# Editing a nanobody against the HicA toxin

The surface this binder covers is mostly helical. One long helix presents a hydrophobic patch of isoleucine, methionine and valine among charged and polar side chains, and the end of another helix adds an arginine beside a loop. The target is HicA from Bradyrhizobium, the toxin of a toxin-antitoxin pair, and the binder is a 123-residue nanobody.

Target sequence: MHKQKKPAAELEEIVKQRIGAGDFKVTVHRNPETGWHATIYGRQPAEVHRCQIMAETVVAELCQHYDLAD

Starting nanobody: QVQLVESGGGLVQAGGSLRLSCAASGAGYRITAMTWFRQAPGKEREFVAAVIFLTGKPTYLPSVKGRFTISRDNAKNTVYLQMSSLKPEDTAVYYCGGIAIPRGTIGPLQEYWGQGTQVTVSS

Backbone model:
């Protein structure tokens, strides 16, 4: 099965939209295990952790269809 | 909407064990992850563990890794937190969290919280 490739900025926006409103950044990185993952950056550690869990659920779904473009 | 109900808290001696349960209910919603957070008096709420439903992947606070295990009953929207080798610093109110969305939608994700269950570890 071939996955559609998307640039990091596009994947970051999709992840951000799926998480919803908030004062945080999403950064997508290459990951040898799954191809790519998303990291949440923000000011408050508890909020970052919650958003990180949300990001991981979104990425798990997106990884079924999308890879990070080179 | 989603409702979460915790159970299994109590008083236990240091070195002991407890198993917390969290049952989620909410017709018309898809639960995507469940979490445990804790809050001790005078401290901020702290992440403890989570499980992603799609992958089954657990994640833990480093200080509880190897002592706590999060698990899920796939037939029920229920997660467990098995706590072992308990220490006085584990004393807190433990909150179950759920991440969900209405079925047939793609976002944004919604967070739900239970009422909390007290865990007290005596020295």
């Amino acid at each position: 099965m071939h996955k559609q490739k998307k640039p990091a900025a596009e994947l970051e926006e999709i992840v951000k939209q799926r998480i919803g409103a908030g004062d945080f950044k999403v950064t997508v990185h290459r990951n040898p295990e799954t191809g790519w993952h998303a990291t949440i950056y923000g000011r408050q550690p508890a909020e970052v952790h919650r958003c990180q869990i949300m990001a991981e659920t979104v990425v798990a779904e997106l990884c079924q269809h999308y890879d990070l473009a080179d | 909407q989603v409702q979460l109900v915790e159970s299994g808290g109590g008083l236990v001696q240091a070195g002991g064990s407890l198993r917390l349960s969290c049952a989620a209910s909410g017709a018309g919603y898809r639960i995507t992850a469940m979490t445990w957070f804790r809050q001790a008096p005078g401290k901020e709420r702290e992440f403890v563990a989570a499980v992603i439903f799609l992958t089954g992947k657990p994640t833990y606070l480093p200080s509880v890794k190897g002592r706590f295990t999060i698990s899920r009953d796939n037939a029920k929207n229920t997660v467990y937190l098995q706590m072992s080798s308990l220490k006085p610093e584990d004393t807190a109110v433990y909150y179950c969290g759920g991440i969900a969305i209405p079925r047939g939608t793609i976002g944004p994700l919604q967070e739900y919280w239970g009422q909390g269950t007290q865990v007290t570890v005596s020295s």

All structures and outcomes here are computed predictions, and none is an experimental measurement. Residues are numbered sequentially along each chain rather than by an antibody scheme.

At the start, the binder's CDR1 and CDR2 loops lie along target residues Ile53 to Glu61, with binder Arg30 forming a salt bridge to the latter. CDR3 reaches target Arg18, Arg50, Ile53 and Met54. Binder framework residues Phe37, Phe47 and Trp113 together cover target His49, Arg50 and Ile53. Each trial edits the working design, the best binder so far, and is compared with it.

## Trial 1: Ile99 to Leu

Problem: If I introduce Ile99 to Leu, does predicted binding go down?

Solution: Yes, it is predicted to drop. In CDR3, Ile99 rests against target Ile53 and Met54, whereas leucine keeps only Met54. Moving the side chain's branch probably spoils the local fit, even though binder Pro108 and Leu109 gain contact with target Arg18 and Val58, respectively. Ile99 stays.

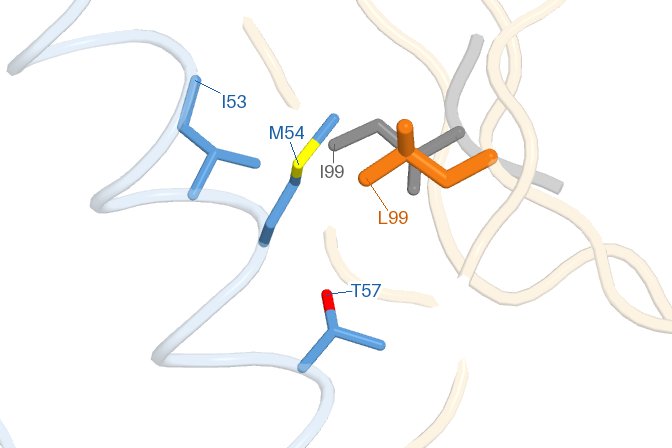
Ile99 to Leu, with the old side chain gray, the new one orange, and target Ile53, Met54 and Thr57 blue. The close-ups each come from a single predicted structure, whose polar contacts are dashed; some don't hold up in repeat predictions, and the text doesn't count them.

## Trial 2: Ala33 to Gly

Problem: How does the Ala33 to Gly variant compare with the working design in predicted affinity?

Solution: It is predicted to fall far short. Ala33, in CDR1, only brushes target Ile53 and Thr57, yet with glycine the binder cannot be placed reliably. Such light contacts do not explain the loss, though glycine's flexibility may unsettle the loop. The edit is dropped.

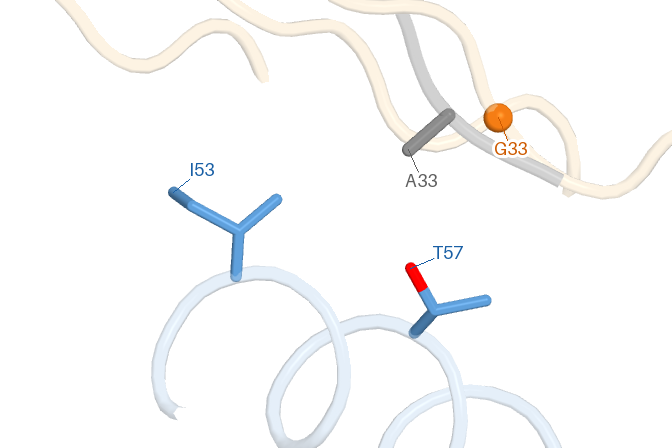
Ala33 to Gly beside target Ile53 and Thr57.

## Trial 3: Ala33 to Gln and Leu109 to Met

Problem: I need a binder at least as good as the working design. Does Ala33 to Gln with Leu109 to Met clear that bar?

Solution: No, it is predicted to miss by a wide margin. Leu109, in CDR3, lies against target Met54 and forms a backbone-to-backbone hydrogen bond with target Arg18. The variant has no dependable bound structure. Glutamine may crowd alanine's small space, or methionine may fit less snugly than leucine, but the effects cannot be separated. Neither edit is kept.

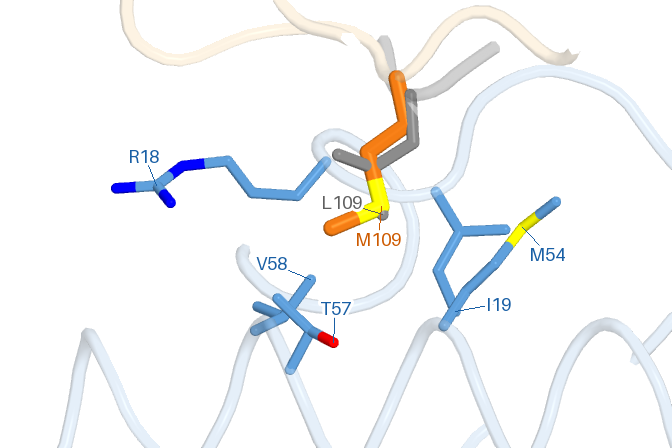
Leu109 to Met among target Arg18, Met54, Thr57 and Val58.

## Trial 4: Ala33 to Pro and Pro108 to Leu

Problem: Would predicted binding be better or worse after Ala33 to Pro and Pro108 to Leu?

Solution: Much worse, by the prediction. Pro108, in CDR3, skims target Gln17 through Gly20, and binder Ala33 is just as lightly engaged. After the edits, the binding geometry is uncertain. Adding a proline to one loop and removing one from another could distort either backbone. Both edits are discarded.

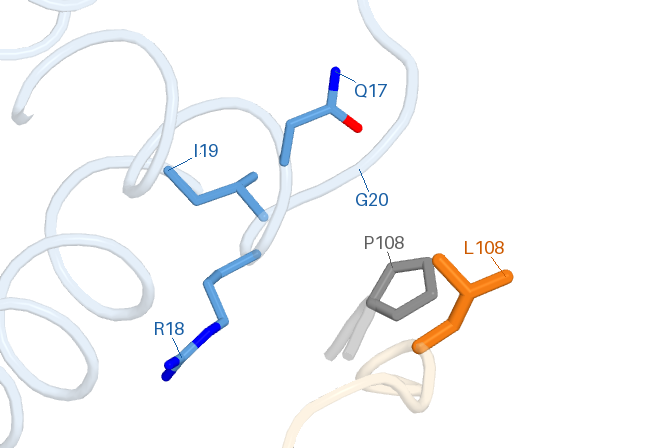
Pro108 to Leu near target Gln17 through Gly20, with the variant laid onto the working design's pose.

## Trial 5: Ile52 to Tyr

Problem: Is the Ile52 to Tyr variant expected to bind more tightly or more loosely than the working design?

Solution: Far more loosely, as modelled. Ile52, in CDR2, sits against target Glu56 and Thr57, and no convincing complex emerges with tyrosine. The aromatic ring is probably too large for the space against the helix. The edit is set aside.

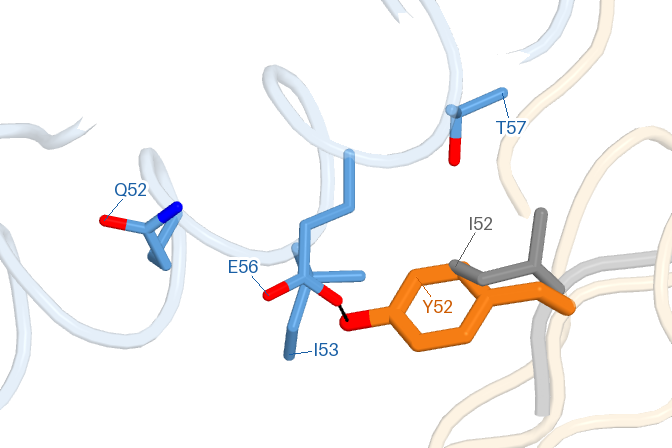
Ile52 to Tyr facing target Gln52, Ile53, Glu56 and Thr57.

## Trial 6: Leu109 to Ile

Problem: Is there any predicted binding penalty from Leu109 to Ile?

Solution: Yes, a penalty is predicted. Leucine meets target Met54 with its side chain and target Arg18 with its backbone, while the isoleucine variant has no trustworthy placement. Branching next to the backbone may disturb both interactions, although size and hydrophobicity hardly change. Leu109 stays.

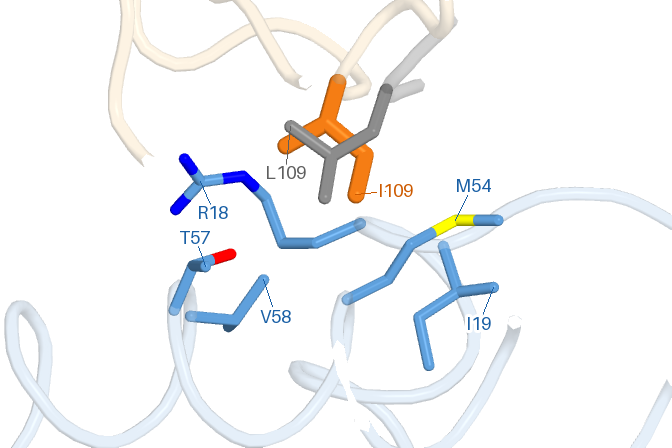
Leu109 to Ile near target Arg18, Met54 and Val58.

## Trial 7: Ile99 to Arg and Glu111 to Thr

Problem: If I introduce Ile99 to Arg and Glu111 to Thr, does predicted binding go down?

Solution: Yes, it is predicted to drop sharply. Binder Ile99 covers target Ile53 and Met54, while Glu111, also in CDR3, leans on target Met54 and Arg50 and forms a salt bridge with the latter. The variant's contacts cannot be assigned reliably. A charge on the hydrophobic patch or the loss of the salt bridge could be responsible. The working design is unchanged.

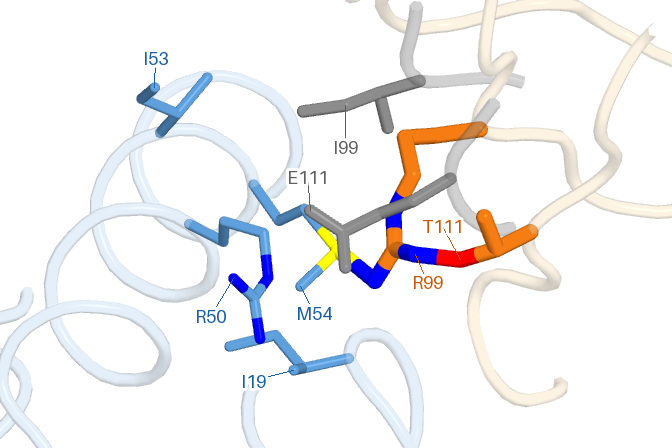
Ile99 to Arg and Glu111 to Thr with target Arg50, Ile53 and Met54.

## Trial 8: Thr32 to Leu and Ile106 to Thr

Problem: How does Thr32 to Leu with Ile106 to Thr compare with the working design in predicted affinity?

Solution: It is predicted to outperform it. In CDR1, Leu32 rests on target Thr57 as threonine does. In CDR3, Thr106 keeps the backbone hydrogen bond to target Arg18 but gives up isoleucine's packing there. Binder Gly107 gains a backbone hydrogen bond to that arginine, and binder Leu109 settles against target Arg18 and Thr57.

Leucine's larger nonpolar surface or a better-seated CDR3 may help, but neither edit is tested alone. Both enter the working design.

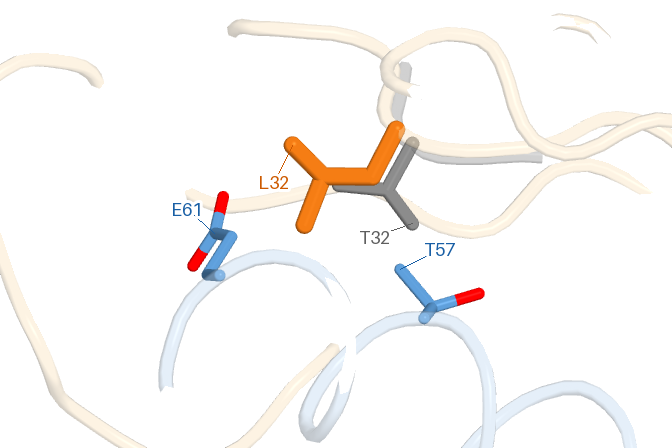
Thr32 to Leu beside target Thr57 and Glu61.

## Trial 9: Glu111 to Thr

Problem: I need to at least match the working design. Does Glu111 to Thr alone manage that?

Solution: Yes, and it is predicted to surpass it. Threonine replaces the salt bridge to target Arg50 with a hydrogen bond, still lying against that arginine but no longer against target Met54. Binder Phe37 now reaches target Ala46. Around target Arg18, binder Thr106 gains packing, while the Gly107 hydrogen bond and Leu109 packing disappear.

A short polar side chain may satisfy the arginine at less cost in shedding water. The result also casts suspicion on binder Arg99 in trial 7, although the background differs. The edit is carried forward.

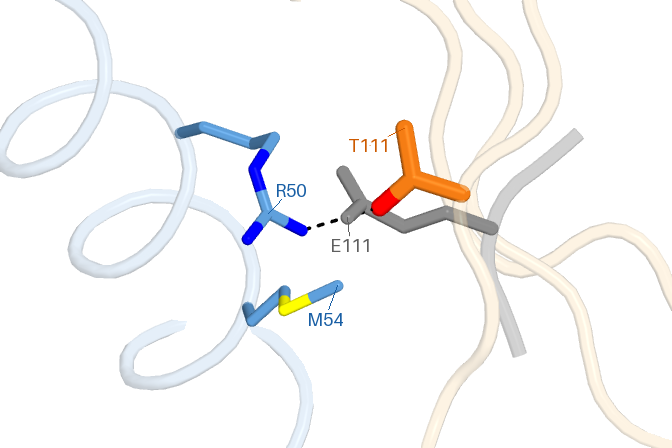
Glu111 to Thr beside target Arg50 and Met54.

## Trial 10: Ile99 to Tyr and Pro108 to Ser

Problem: Would predicted binding be better or worse after Ile99 to Tyr and Pro108 to Ser?

Solution: Worse, as computed. Tyrosine keeps target Met54 but loses Ile53, as leucine does in trial 1. Serine hydrogen-bonds to the backbone of target Gln17, and binder Ala33, Leu54 and Gly107 gain contacts. However, binder Phe37 leaves target Ala46 and Arg50, and binder Thr106 loses its hydrogen bond to target Arg18. The pair may shift the binder on the helix. Neither edit is kept.

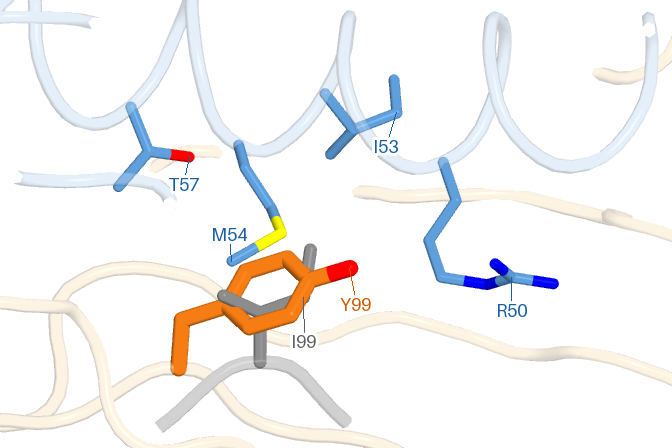
Ile99 to Tyr with target Arg50, Ile53, Met54 and Thr57.

## Trial 11: Ile52 to Asn and Gln110 to Leu

Problem: With Ile52 to Asn and Gln110 to Leu, is the binder expected to hold the target more tightly or more loosely?

Solution: Much more loosely, in the prediction. Asparagine only grazes target Glu56 and Thr57, where isoleucine fits closely, although binder Leu54 picks up Thr57. CDR3 position 110 hardly reaches target Met54 before or after. Lost nonpolar surface in CDR2 is a plausible cause, but an effect of Leu110 on its own loop cannot be excluded. Both edits are dropped.

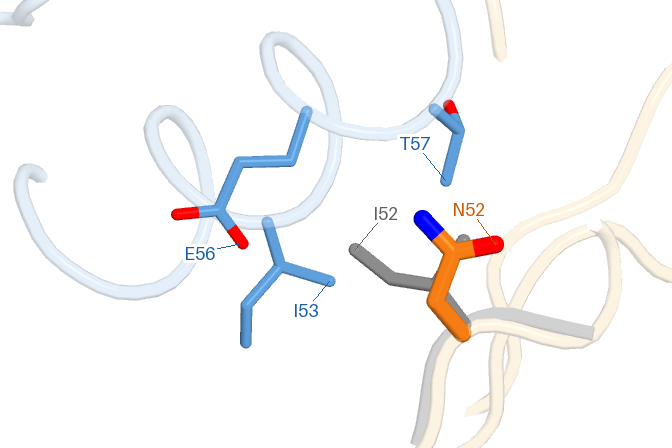
Ile52 to Asn facing target Ile53, Glu56 and Thr57.

## Trial 12: Ala50 to Leu and Ile52 to Leu

Problem: Is there any predicted binding penalty from Ala50 to Leu with Ile52 to Leu?

Solution: Yes, a heavy one is predicted. In CDR2, Ala50 sits directly on target Ile53, and Ile52 on target Glu56 and Thr57. With both leucines, no well-defined complex is found. Extra bulk at the first position or altered branching at the second may hold the binder off the helix. Neither edit is retained.

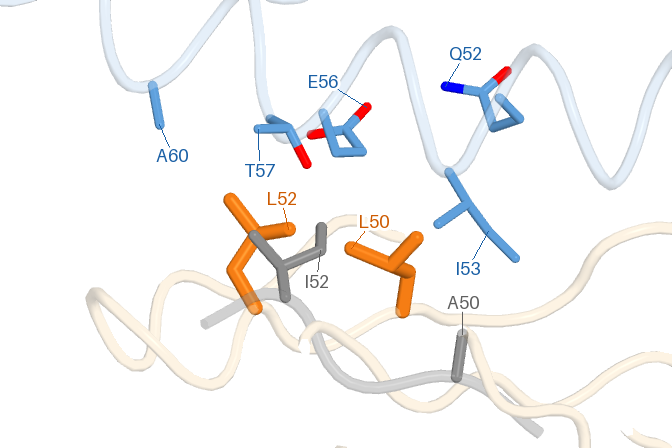
Ala50 to Leu and Ile52 to Leu against target Ile53, Glu56 and Thr57.

## Trial 13: Thr55 to Pro and Leu109 to Ile

Problem: If I introduce Thr55 to Pro and Leu109 to Ile, does predicted binding go down?

Solution: Yes, the computed drop is large. Thr55, in CDR2, has only a glancing contact with target Ala60. Binder Leu109 bonds to the backbone of target Arg18 and, in this working design, covers target Met54 and Val58. The variant's position on the target is unresolved. Isoleucine is already unfavorable in trial 6, and proline may add strain in CDR2. Both edits are discarded.

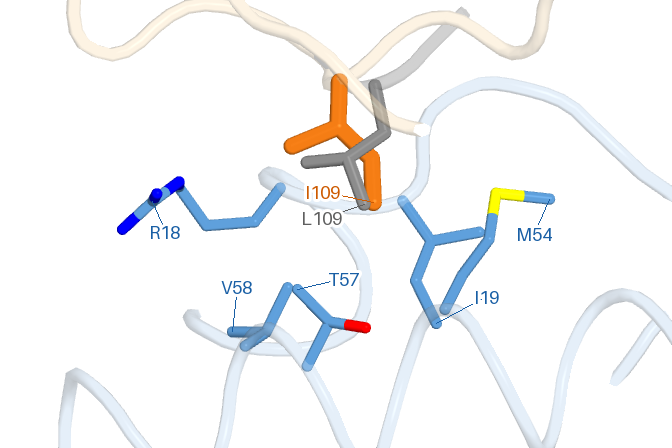
Leu109 to Ile among target Arg18, Ile19, Met54 and Val58.

## Trial 14: Ala50 to Lys

Problem: How does the Ala50 to Lys variant compare with the working design in predicted affinity?

Solution: It is predicted to fall far short. Lysine keeps alanine's contact with target Ile53 and adds a salt bridge to target Glu56, while binder Leu54 reaches target Gln64. Yet binder Phe37 loses target Ala46 and Arg50, and binder Thr111 loses its hydrogen bond to that arginine. The long side chain seems to lever this end of the interface apart, costing more than the salt bridge returns. Binder Ala50 stays.

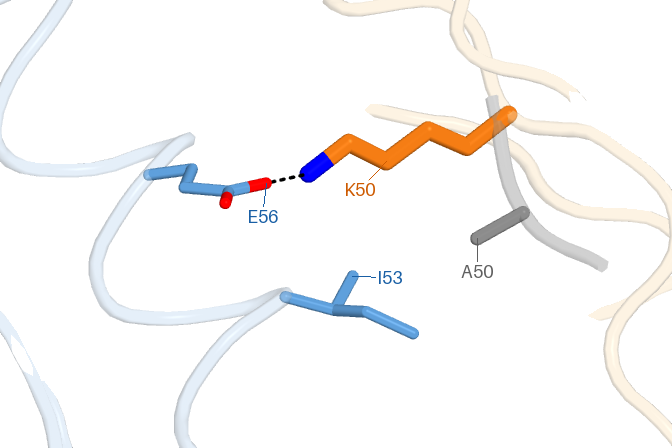
Ala50 to Lys beside target Ile53 and Glu56.

## Trial 15: Pro108 to Thr and Leu109 to Arg

Problem: The working design sets the bar. Does Pro108 to Thr with Leu109 to Arg clear it?

Solution: No, it is predicted to land far below. Proline skims target Gln17 through Gly20, and leucine links the backbone of target Arg18 with the Met54 and Val58 patch. The variant finds no reliable binding mode. Arginine would bring positive charge onto a nonpolar surface near another arginine, and losing proline may loosen the loop. Neither edit is kept.

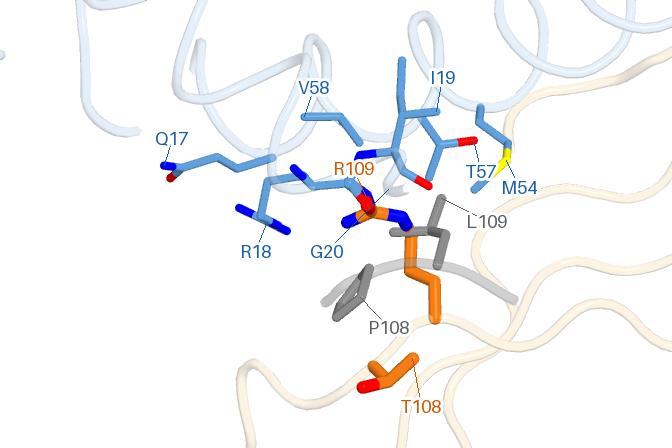
Pro108 to Thr and Leu109 to Arg near target Gln17, Arg18, Met54 and Val58.

## Trial 16: Thr106 to Asp and Pro108 to Asp

Problem: Would predicted binding be better or worse after Thr106 to Asp and Pro108 to Asp?

Solution: Far worse, as modelled. Binder Asp106 keeps the backbone hydrogen bond to target Arg18 but loses threonine's packing, and Asp108 remains as peripheral as proline. Neither forms a salt bridge, though binder Gly107 and Leu109 regain contacts with that arginine. The contacts do not explain so large a loss, but neighboring negative charges may repel each other. Both edits are dropped.

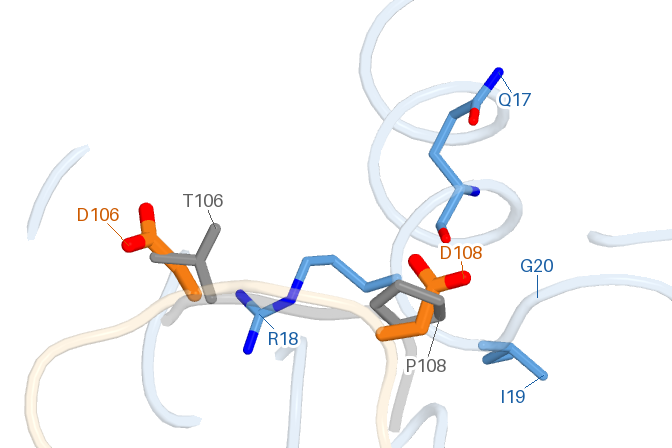
Thr106 to Asp and Pro108 to Asp beside target Gln17 through Gly20.

## Trial 17: Ile52 to Val and Ala100 to Val

Problem: Is the variant with Ile52 to Val and Ala100 to Val expected to bind more tightly or more loosely than the working design?

Solution: More tightly, by the prediction. Isoleucine presses on target Glu56 and Thr57, whereas Val52 only brushes these and target Ile53. CDR3 position 100 makes no consistent target contact before or after, so the contacts do not explain the gain. Val52 may relieve crowding while staying nonpolar and branched near the backbone, or Val100 may brace CDR3. Both edits are carried forward.

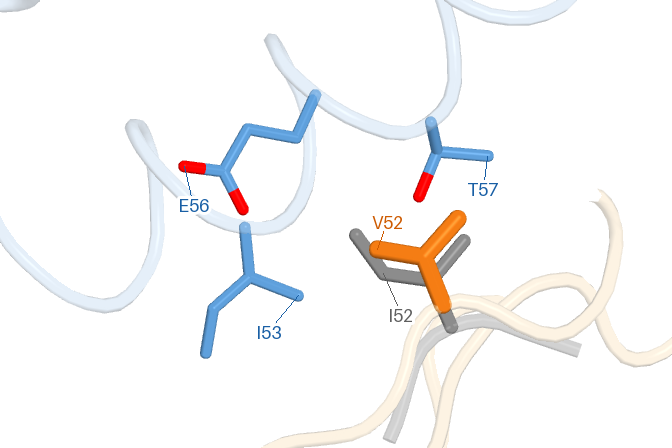
Ile52 to Val facing target Ile53, Glu56 and Thr57.

## Trial 18: Thr111 to Trp

Problem: Is there any predicted binding penalty from Thr111 to Trp?

Solution: Yes, a penalty is computed. Tryptophan lies against target Arg50 and Met54 but lacks threonine's hydrogen bond to the arginine. Binder Phe37 trades target Ala46 for Ile53, and binder Val52 closes onto target Thr57. Both glutamate and tryptophan reach target Met54 and fare worse than threonine, which suggests that a compact polar residue suits this spot. Thr111 stays.

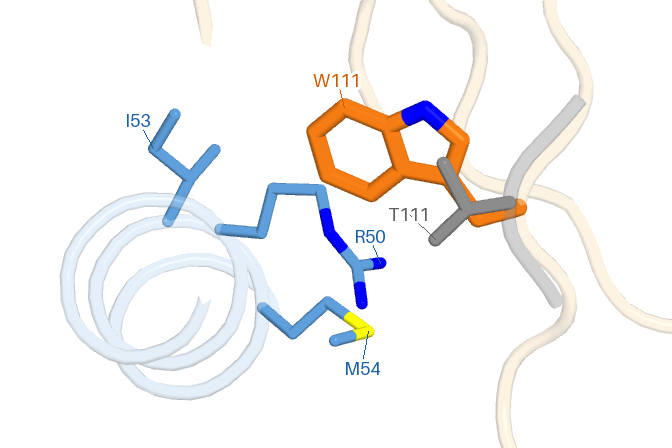
Thr111 to Trp with target Arg50, Ile53 and Met54.

## Trial 19: Leu54 to Tyr and Pro108 to Asp

Problem: If I introduce Leu54 to Tyr and Pro108 to Asp, does predicted binding go down?

Solution: Yes, it is predicted to fall steeply. Leu54, in CDR2, covers target Ala60 and Glu61. Tyrosine keeps the former, loses the latter and hydrogen-bonds to target Gln64. Aspartate grazes only target Gln17 and Arg18, while binder Gly107 regains its backbone hydrogen bond to that arginine. Asp108 also appears in trial 16, which makes it suspect, but it is never tested alone. Neither edit is kept.

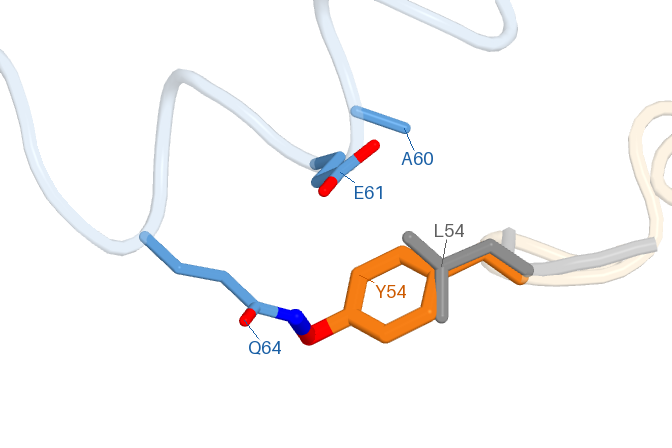
Leu54 to Tyr beside target Ala60, Glu61 and Gln64.

## The final design and what the target wants

The best design carries Thr32 to Leu, Ile52 to Val, Ala100 to Val, Ile106 to Thr and Glu111 to Thr. It is predicted to bind far better than the starting nanobody, and its interface is modelled with confidence.

Final nanobody: QVQLVESGGGLVQAGGSLRLSCAASGAGYRILAMTWFRQAPGKEREFVAAVVFLTGKPTYLPSVKGRFTISRDNAKNTVYLQMSSLKPEDTAVYYCGGIVIPRGTTGPLQTYWGQGTQVTVSS

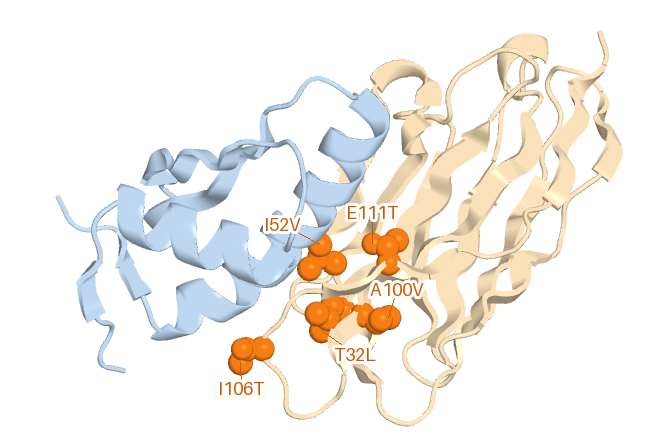
The whole final complex, with the target pale blue, the binder pale orange and the side chains that differ from the start as orange spheres.

The predictions favor a close, largely nonpolar fit along the long helix. Binder Phe37 and Phe47 cover the stretch from target Ala46 to Ile53, and binder Thr35 and Ala50 also meet target Ile53. Binder Ile99 rests on target Met54, binder Leu32 on target Thr57, and binder Leu54 on target Ala60 and Glu61. Binder Leu109 joins the two helices, bonding to the backbone of target Arg18 while covering target Met54, Thr57 and Val58.

At the target's arginines, the predictions favor small neutral partners: binder Thr111 for Arg50 and, on the evidence of a paired edit, binder Thr106 for Arg18. They also favor alanine at binder positions 33 and 50, valine or isoleucine at 52, isoleucine at 99 and leucine at 109. Every variant replacing binder Pro108 fares worse, though always alongside another edit.

They disfavor bulky side chains at binder positions 50, 52 and 111, glycine at 33, swaps between leucine and isoleucine at 99 and 109, and the tested pairs that put new charged residues in CDR3. An added salt bridge or hydrogen bond tends not to help when packing elsewhere is lost.